Client: We want a better antibody Fv against a bacterial protein, the Restriction system protein Mrr-like N-terminal domain-containing protein. Here is its sequence, possibly one domain of the whole: MDSNQSLEQRVVNLEQRVSSLENLFKGSVPSVSATKQISAKEYLLEKGPKSAVEKTLFLGAYLEKYKGRESFTVDDLRGEFRAAREPSPANINDMINKNIKKGFFMEGGTKDEKKTWLLTATGEKFLDSKNE
And here is the starting design, heavy chain (VH) then light chain (VL): VH: DVQLQESGPSLVKPSQTLSLTCSVTGDTSKQDWWSWIRKFPGNRLEYMGYVLNEDITHYNPSLKSRISITRDTSKNQYYLDLNSVTTEDTATYYCANNPFDYWGQGTLVTVSA VL: DIVLTQSPATLSVTPGNSVSLSCRASQSVRNRLHWYQQKSHESPRLLIKARNTLASGIPSRFSGSGSGTDFTLSINSVETEDFGMYFCQQYYDLPPTFGGGTKLEIK

Structure prediction before any mutation:
Amino acid sequence: MDSNQSLEQRVVNLEQRVSSLENLFKGSVPSVSATKQISAKEYLLEKGPKSAVEKTLFLGAYLEKYKGRESFTVDDLRGEFRAAREPSPANINDMINKNIKKGFFMEGGTKDEKKTWLLTATGEKFLDSKNE
Amino acid sequence: DVQLQESGPSLVKPSQTLSLTCSVTGDTSKQDWWSWIRKFPGNRLEYMGYVLNEDITHYNPSLKSRISITRDTSKNQYYLDLNSVTTEDTATYYCANNPFDYWGQGTLVTVSA
Amino acid sequence: DIVLTQSPATLSVTPGNSVSLSCRASQSVRNRLHWYQQKSHESPRLLIKARNTLASGIPSRFSGSGSGTDFTLSINSVETEDFGMYFCQQYYDLPPTFGGGTKLEIK
């Protein structure tokens, strides 16, 4: 009875502590704090309703800022659309290219034979101005 | 693997247009981002610009009124045009893929009267 | 434009010794710094990606460290093929910019 509830609570606490420790060990010195204080959906709601191009930009920033990614893939973005309960664009690469044309994204190199992307300083400044 | 090779004139007169070609061979299926970089006498490197998907370009602001980068996907080539050159444009010109994992061998272009 | 300042301009070393090359940025570039090697009569070759990740085929005697504005390329036990020019390059702001280079030469 009470011991079963206590055991479940203890397991959840231990899983959270293990997850936190695993995040600390993902790199010798993490350059980005991977804190999950805010969900992808909460992040998009904070920034307001957006076009698919803008949502892609904001989710790219979310991946860098809150998920600790140095760069992100199309699959990373598709996952964040799903996590935010947003319809995934039919062509995420087209959304990426539109953000590149605006100067907000650039290539991040290749990881495990997959293309990656990242926000430019211009893209970051654009996002900061939307908060003001 | 991808291989790049620059071609074009080695000598250009001031006020003319410098035109270079980058020929690309190998597997380009993962490569959409095509750049030009130059190295001045004295070892200073300068990023000039890129073309992505034939129609998305970015140019170094120091060159934006003089530079054009274009691509012909049917020939696996991309091009640099630099207008109104001066002797200060004398440099070794490299084409490169982005990120700059693959570089051409470079071609020295001298601008001299 | 973000200015990258490399020091020293020239570094003379006896093979077998270790060296460190410095790159300082005029403003934070976070971790977005690459290192390149260029030997005489060759094209630049990517050595280190994202401040500390070895590029494919680069020996483990090369390593990178730093963040923000201060970065270091280290070569442990320099070999004769390591002599040449070394450049840092930021990719945080457009246009990407390069440092002025450090020449590594035999003592």
């Amino acid at each position: 009875m009470d011991s079963n509830q206590s055991l479940e609570q203890r397991v959840v606490n231990l899983e959270q502590r293990v997850s936190s420790l695993e995040n600390l060990f993902k790199g010798s010195v993490p350059s980005v704090s991977a804190t999950k204080q805010i969900s992808a959906k909460e992040y998009l709601l904070e920034k307001g309703p957006k076009s698919a191009v803008e949502k892609t930009l904001f989710l790219g920033a979310y991946l860098e800022k809150y998920k600790g990614r140095e760069s992100f893939t199309v699959d990373d973005l598709r996952g964040e659309f799903r996590a935010a309960r947003e319809p995934s664009p039919a062509n995420i690469n087209d959304m990426i290219n539109k953000n590149i044309k605006k100067g907000f994204f650039m290539e991040g190199g290749t990881k495990d034979e997959k293309k990656t992307w990242l926000l430019t300083a211009t893209g970051e400044k654009f996002l900061d101005s939307k908060n003001e | 693997d991808v291989q790049l090779q620059e071609s074009g004139p080695s000598l250009v007169k001031p006020s003319q247009t410098l035109s270079l070609t980058c020929s690309v061979t190998g597997d380009t299926s993962k490569q959409d981002w095509w750049s030009w970089i130059r190295k001045f006498p004295g070892n200073r490197l300068e990023y000039m610009g890129y073309v992505l998907n034939e129609d998305i370009t970015h140019y170094n602001p120091s060159l934006k009124s003089r530079i054009s980068i274009t691509r012909d996907t049917s020939k696996n080539q991309y091009y640099l045009d630099l207008n109104s050159v001066t002797t200060e444009d004398t440099a070794t010109y490299y084409c490169a893929n982005n990120p700059f994992d693959y570089w051409g061998q470079g071609t020295l272009v001298t601008v001299s009267a | 434009d973000i200015v990258l300042t490399q020091s020293p301009a020239t570094l003379s070393v006896t093979p077998g010794n270790s060296v460190s090359l410095s790159c300082r940025a005029s403003q934070s570039v976070r971790n977005r710094l690459h290192w390149y090697q260029q030997k005489s009569h060759e094209s630049p070759r990517l050595l280190i990606k994202a401040r500390n990740t070895l590029a494919s085929g680069i020996p483990s005697r090369f390593s990178g460290s730093g963040s923000g504005t201060d970065f270091t390329l280290s070569i442990n036990s320099v070999e004769t093929e390591d002599f040449g020019m070394y450049f840092c390059q930021q990719y945080y702001d457009l246009p990407p910019t390069f440092g002025g280079g450090t020449k590594l030469e035999i003592k």
Residues are counted straight along each chain, not by an antibody numbering scheme. Where does the antibody sit?

Consultant: The heavy chain covers a helix and neighboring strands of the target. In CDR-H1, Lys30 and Asp32 form salt bridges with target Glu113 and Lys115, while Trp33 lies against target Met106, Glu107 and Trp117. In CDR-H2, Leu52 meets target Ile100, and Ile56 rests on target Asn97 and Lys101. The light chain takes the other side. In CDR-L1, Arg30 pairs with target Glu124 and Arg32 with target Glu64; CDR-L3 runs along target Met106, Leu118, Thr120, Ala121 and Glu124. Structures and rankings alike are computed: they express how good the interface is predicted to be, and no experiment stands behind them.

Client: The first mutant has three light-chain swaps: tyrosine in place of Arg30 in CDR-L1, tyrosine in place of Ala50 in CDR-L2, and serine in place of Leu94 in CDR-L3. How does it do?

Consultant: It ranks far worse, so the starting design remains the running best. Before the swaps, Arg30 holds its salt bridge to target Glu124, Leu94 covers target Met106 and Thr120, and Ala50 has no lasting contact. Afterward the model finds no placement it can trust, so no new contacts can be read. Tyrosine can't replace arginine's charge and serine offers little greasy surface, which may both matter, but the three swaps aren't separated.

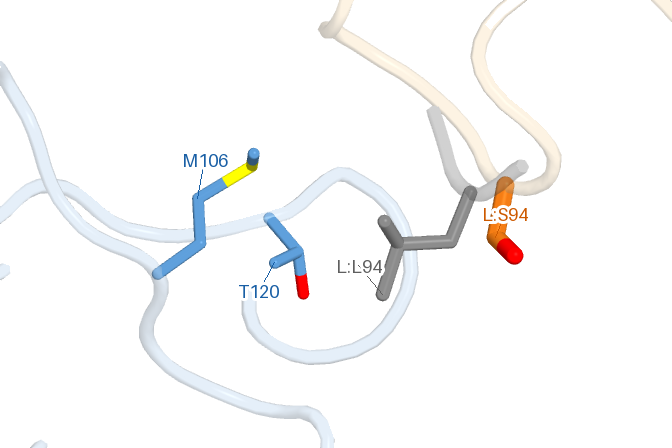
Serine in place of light-chain Leu94, laid onto the earlier design's pose near target Met106 and Thr120, with the old side chain gray, the new one orange and the target blue. Throughout, dashed lines are the polar contacts of just the one model drawn; the text follows the consensus of the predictions, so the two can differ.

Client: Next, threonine in place of heavy-chain Ile56, in CDR-H2?

Consultant: This mutant ranks about level, and the running best is unchanged. Thr56 still rests on target Asn97 and Lys101, as Ile56 does, and nearby heavy-chain Glu54 gains a hydrogen bond to target Asn97. Both side chains are branched and modest in size, which probably lets one stand in for the other.

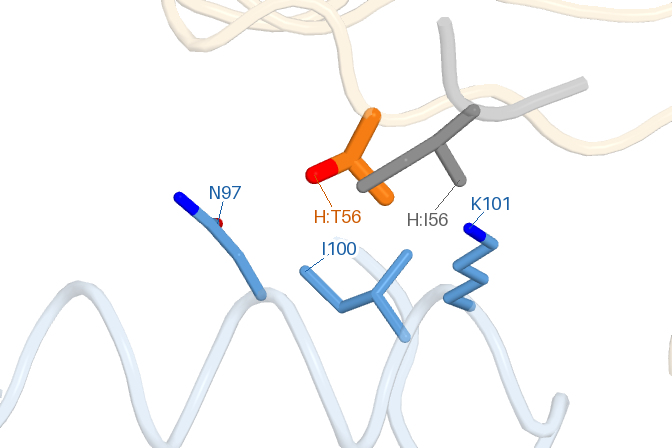
Threonine in place of heavy-chain Ile56, with target Asn97, Ile100 and Lys101.

Client: What about serine in place of heavy-chain Tyr50 in CDR-H2, together with leucine in place of light-chain Tyr91 and serine in place of light-chain Leu94, both in CDR-L3?

Consultant: Far worse in the ranking, and not carried forward. In the running best, Tyr50 only grazes target Ile100, Tyr91 sits against target Leu118, and Leu94 covers target Met106 and Thr120. With all three replaced, the predicted complex again loses any dependable arrangement. Shrinking several nonpolar contacts at once is a plausible cause, though the blame can't be divided among them.

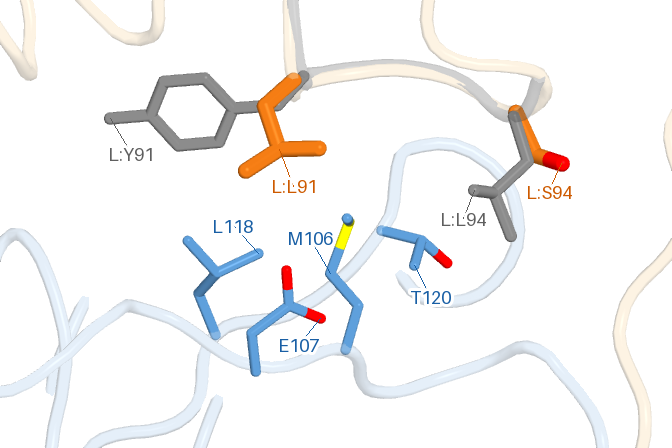
Leucine in place of light-chain Tyr91 and serine in place of light-chain Leu94, laid onto the earlier design's pose, with target Met106, Glu107, Leu118 and Thr120.

Client: And tryptophan in place of heavy-chain Ser29, in CDR-H1?

Consultant: No real change in rank, so the running best stays. Ser29 makes no steady contact with the target, and neither does Trp29, although the whole pose shifts somewhat. A large aromatic ring seems to bring little where it finds no lasting partner.

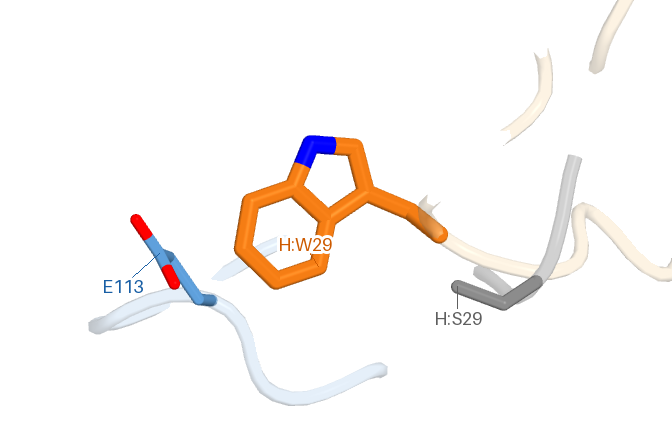
Tryptophan in place of heavy-chain Ser29, with target Glu113.

Client: Now tyrosine in place of heavy-chain Leu52, in CDR-H2?

Consultant: This one ranks better and becomes the running best. Leu52 touches only target Ile100. Tyr52 keeps that contact, also lies against target Glu107, and hydrogen-bonds to target Trp117. As the pose shifts, heavy-chain Ile56 reaches target Ile100, and heavy-chain His58 bonds to that residue's backbone. A likely reason is that tyrosine pairs a broad ring with a polar hydroxyl, so it can do more than leucine here.

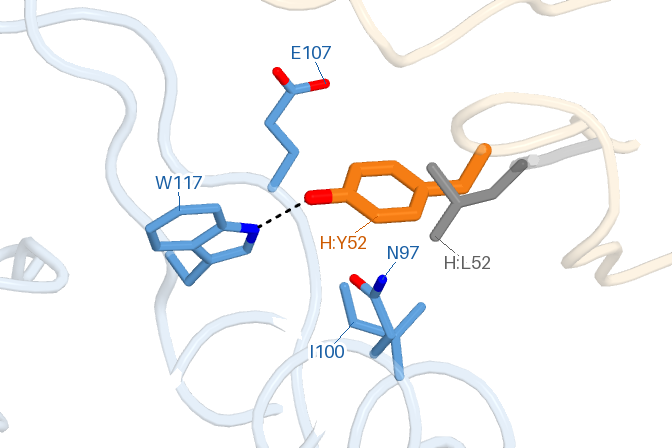
Tyrosine in place of heavy-chain Leu52, with target Asn97, Ile100, Glu107 and Trp117.

Client: On top of that, leucine in place of light-chain Pro96, in CDR-L3?

Consultant: It ranks better again, and the swap is kept. Pro96 has no steady contact, and Leu96 merely brushes target Met106. More happens elsewhere: heavy-chain Trp33 gains a hydrogen bond to target Glu107, light-chain Arg30 a salt bridge with target Glu64, and light-chain Asp93 a hydrogen bond to target Thr122. Against that, His58 loses its backbone bond and Leu94 its hold on target Thr120. Leucine's own contact is too slight to explain the gain.

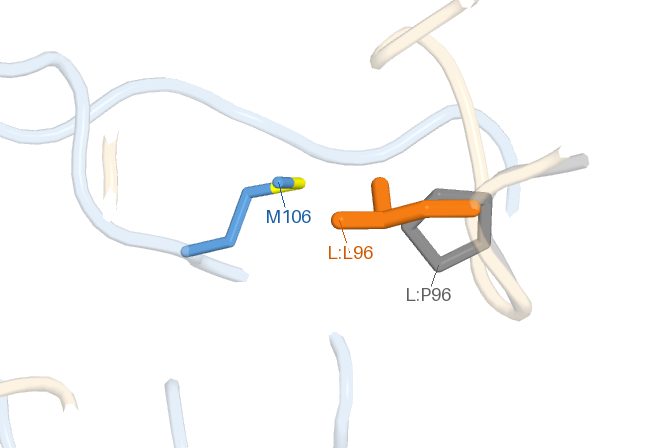
Leucine in place of light-chain Pro96, with target Met106.

Client: Then phenylalanine in place of heavy-chain Trp33 and histidine in place of light-chain Arg32, both in first CDR loops?

Consultant: The pair ranks worse and is dropped. Phe33 stays against target Ile100, Met106 and Glu107 but lacks tryptophan's hydrogen bond to Glu107. His32 loses more: arginine's salt bridge with target Glu64 and its bond to the backbone of target Leu119 both go, leaving light contact with target Glu70 and Leu118. Losing the charge pair may be the larger cost, but this mutant alone can't settle it.

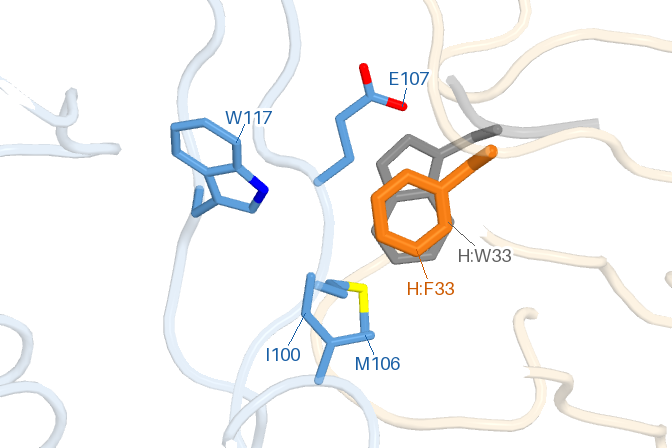
Phenylalanine in place of heavy-chain Trp33, with target Ile100, Met106, Glu107 and Trp117.

Client: Try three heavy-chain swaps: serine in place of Asp32 and phenylalanine in place of Trp33 in CDR-H1, plus glycine in place of Asn98 in CDR-H3?

Consultant: Together they rank better, and all three carry forward. Ser32 exchanges the salt bridge with target Lys115 for a hydrogen bond to it. Phe33 keeps the nonpolar contacts and again gives up the bond to target Glu107, while Gly98 skims Glu107 much as Asn98 does. The contacts don't show where the gain comes from. Still, Phe33 is evidently tolerated in this setting, which throws more suspicion on histidine at light-chain position 32 in the previous mutant.

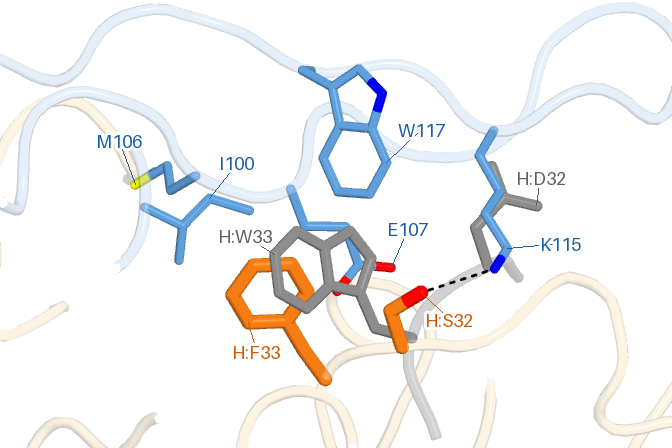
Serine in place of heavy-chain Asp32 and phenylalanine in place of heavy-chain Trp33, with target Ile100, Met106, Glu107, Lys115 and Trp117.

Client: Does methionine in place of heavy-chain Phe33 alter the ranking?

Consultant: Hardly; it ranks about the same, and phenylalanine stays. Met33 gives up target Ile100 and Met106, keeping Glu107 and adding a backbone hydrogen bond to it. Ser32 gains a similar backbone bond. Tyr52 moves its hydrogen bond from target Asn97 to Trp117, and heavy-chain Pro99 slips off target Gly109. Gains and losses may simply offset one another.

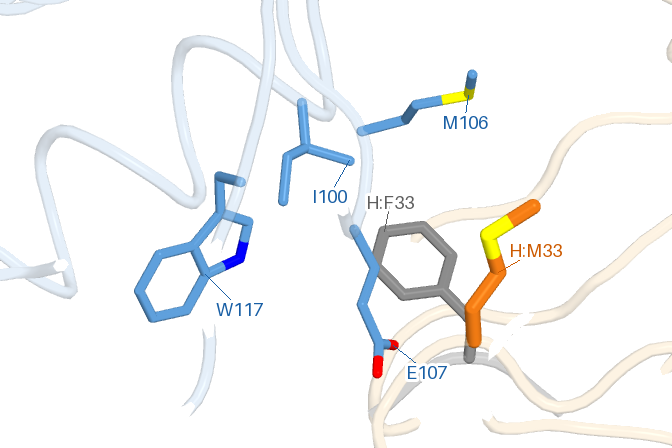
Methionine in place of heavy-chain Phe33, with target Ile100, Met106, Glu107 and Trp117.

Client: And glutamate in place of heavy-chain Gln31, in CDR-H1?

Consultant: Again about level, so the running best holds. Both side chains only skim target Glu107 and Lys115. Phe33 gains a backbone bond to Glu107, while Ser32 loses its bond to Lys115 and Tyr52 its contacts with target Asn97. An added negative charge near one acidic and one basic residue could plausibly cut both ways.

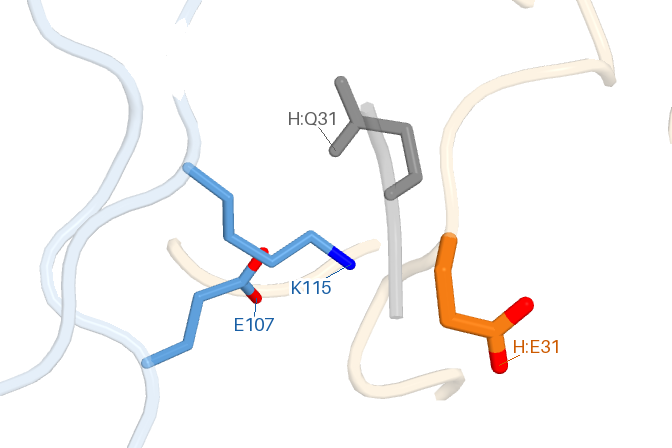
Glutamate in place of heavy-chain Gln31, with target Glu107 and Lys115.

Client: How about arginine in place of heavy-chain Lys30 in CDR-H1, with leucine in place of light-chain Tyr92 in CDR-L3?

Consultant: The pair ranks better and becomes the running best. Arg30 leaves the salt bridge with target Glu113 and just brushes target Thr110. Leu92 keeps its backbone pairing and packing with target Ala121 but drops tyrosine's contacts with target Glu124. The pose shifts: Gln31 now rests on target Lys115 and makes a backbone bond to it, while Ser32 bonds to target Glu107 instead of Lys115. Leucine may suit nonpolar Ala121 well enough, but neither swap can claim the gain.

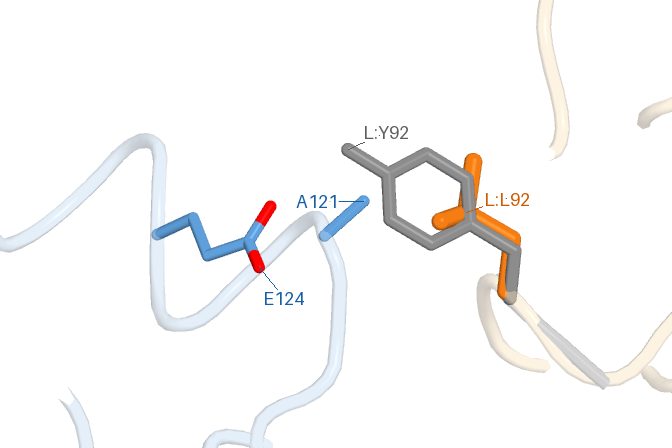
Leucine in place of light-chain Tyr92, with target Ala121 and Glu124.

Client: Back to heavy-chain position 52: isoleucine in place of Tyr52?

Consultant: Worse in rank, so tyrosine stays. Ile52 still meets target Ile100 but no longer reaches target Trp117. Around it, Gln31 loses its packing on target Lys115, Ser32 its bond to target Glu107, and Ile56 its contact with target Ile100; new contacts from Arg30 and Tyr50 don't make up for this. The lost aromatic ring is the likeliest cause.

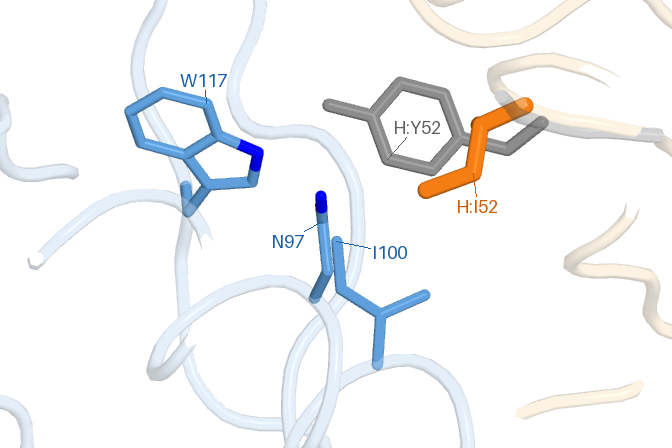
Isoleucine in place of heavy-chain Tyr52, with target Asn97, Ile100 and Trp117.

Client: And phenylalanine in place of the same Tyr52?

Consultant: That ranks about level, and the running best is unchanged. Phe52 sits on target Ile100 and Trp117 just as tyrosine does, though Gln31 loses its packing on target Lys115 and light-chain Leu96 its contact with target Met106. The ring appears to matter more here than the hydroxyl.

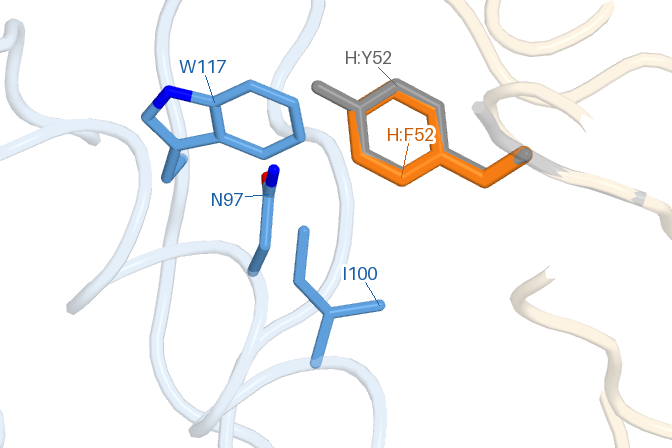
Phenylalanine in place of heavy-chain Tyr52, with target Asn97, Ile100 and Trp117.

Client: Next, tyrosine in place of heavy-chain Ser32 in CDR-H1, plus leucine in place of heavy-chain Tyr50 in CDR-H2?

Consultant: This mutant ranks worse and goes no further. Tyr32 trades serine's hydrogen bond to target Glu107 for packing on target Lys115, and Leu50 loses even the faint touch Tyr50 has on target Ile100. Gln31 and Pro99 also lose packing, on target Lys115 and Gly109. Tyrosine's bulk may crowd this spot, but the two swaps aren't tested apart.

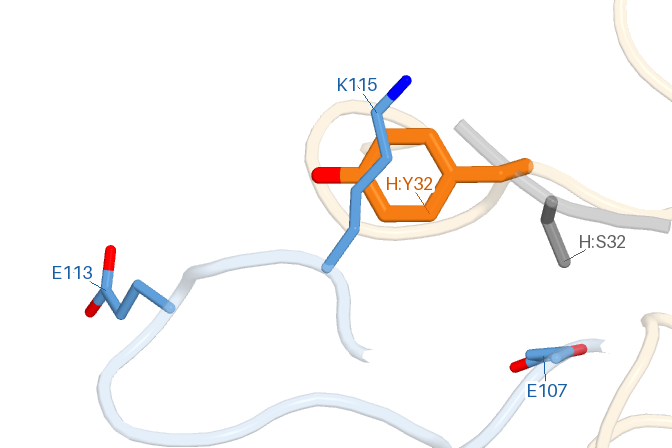
Tyrosine in place of heavy-chain Ser32, with target Glu107, Glu113 and Lys115.

Client: Glutamate in place of heavy-chain Gln31 again, now with valine in place of light-chain Arg32, in CDR-L1?

Consultant: Far worse, and discarded. Glu31 swaps its contacts with target Lys115 and Trp117 for a salt bridge with target Lys102. Val32 touches target Met106 and Leu118 but loses arginine's salt bridge with target Glu64 and its bond to the backbone of target Leu119. Since glutamate alone ranks level in an earlier background, the uncharged valine is the likelier culprit, though not a proven one.

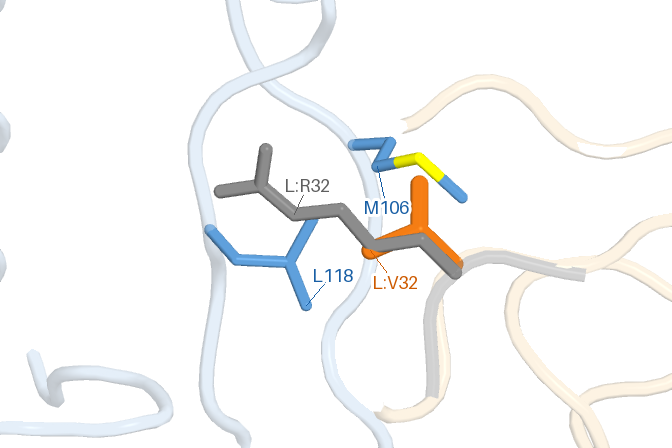
Valine in place of light-chain Arg32, with the old binder laid onto the new pose, near target Met106 and Leu118.

Client: And lysine in place of heavy-chain Pro99 in CDR-H3, with valine in place of light-chain Asp93 in CDR-L3?

Consultant: Also far worse, so the running best stands. Lys99 keeps proline's contacts with target Glu107 and Gly109 and even adds a hydrogen bond to target Thr110. Val93, however, loses both of aspartate's hydrogen bonds to target Thr122 and barely meets target Ala121. Ser32 and Phe33 also lose their bonds to Glu107. Valine's lack of polarity is a reasonable suspect, but the swaps come as a pair.

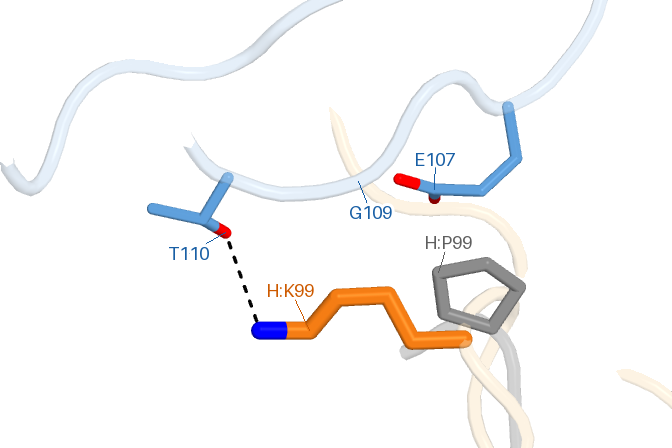
Lysine in place of heavy-chain Pro99, with target Glu107, Gly109 and Thr110.

Client: So which design stands at the end?

Consultant: The mutant that brings in heavy-chain Arg30 and light-chain Leu92. It also carries heavy-chain Ser32, Phe33, Tyr52 and Gly98, and light-chain Leu96. It ranks far better than the start, with a confidently predicted interface.
Final design, heavy chain then light chain: VH: DVQLQESGPSLVKPSQTLSLTCSVTGDTSRQSFWSWIRKFPGNRLEYMGYVYNEDITHYNPSLKSRISITRDTSKNQYYLDLNSVTTEDTATYYCANGPFDYWGQGTLVTVSA VL: DIVLTQSPATLSVTPGNSVSLSCRASQSVRNRLHWYQQKSHESPRLLIKARNTLASGIPSRFSGSGSGTDFTLSINSVETEDFGMYFCQQYLDLPLTFGGGTKLEIK

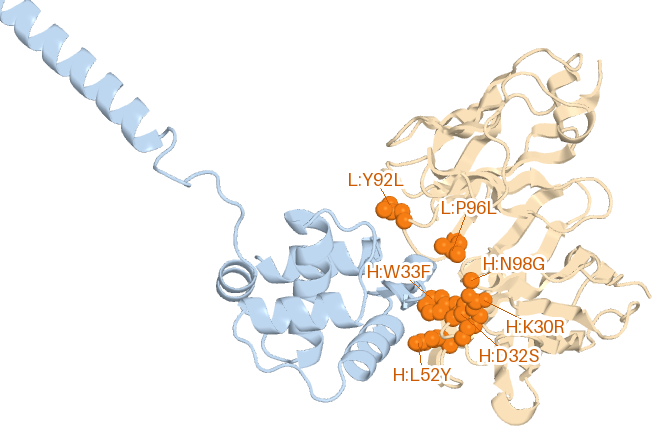
The whole final complex, target pale blue and binder pale orange, with the side chains that differ from the start as orange spheres.

Client: What does this target want from a binder?

Consultant: The predictions favor a nonpolar center with polar and charged contacts around it. Heavy-chain position 52 is the clearest case: an aromatic side chain over target Ile100 and Trp117, with tyrosine and phenylalanine about equal and leucine or isoleucine weaker. Heavy-chain position 33 accepts phenylalanine or methionine, and position 56 accepts isoleucine or threonine.

On the light chain, keep Arg32 for target Glu64 and the backbone of Leu119; both mutants that lose it rank lower, though each carries another swap. Asp93, facing target Thr122, and Leu94, on target Met106, also look worth keeping, with the same doubt. Leucine works at positions 92 and 96, the former tested only alongside another swap.

Avoid stripping several light-chain contacts at once, and be wary of tyrosine at heavy-chain position 32, where serine serves well. Expect little from heavy-chain position 29, which finds no steady partner, or from glutamate at position 31.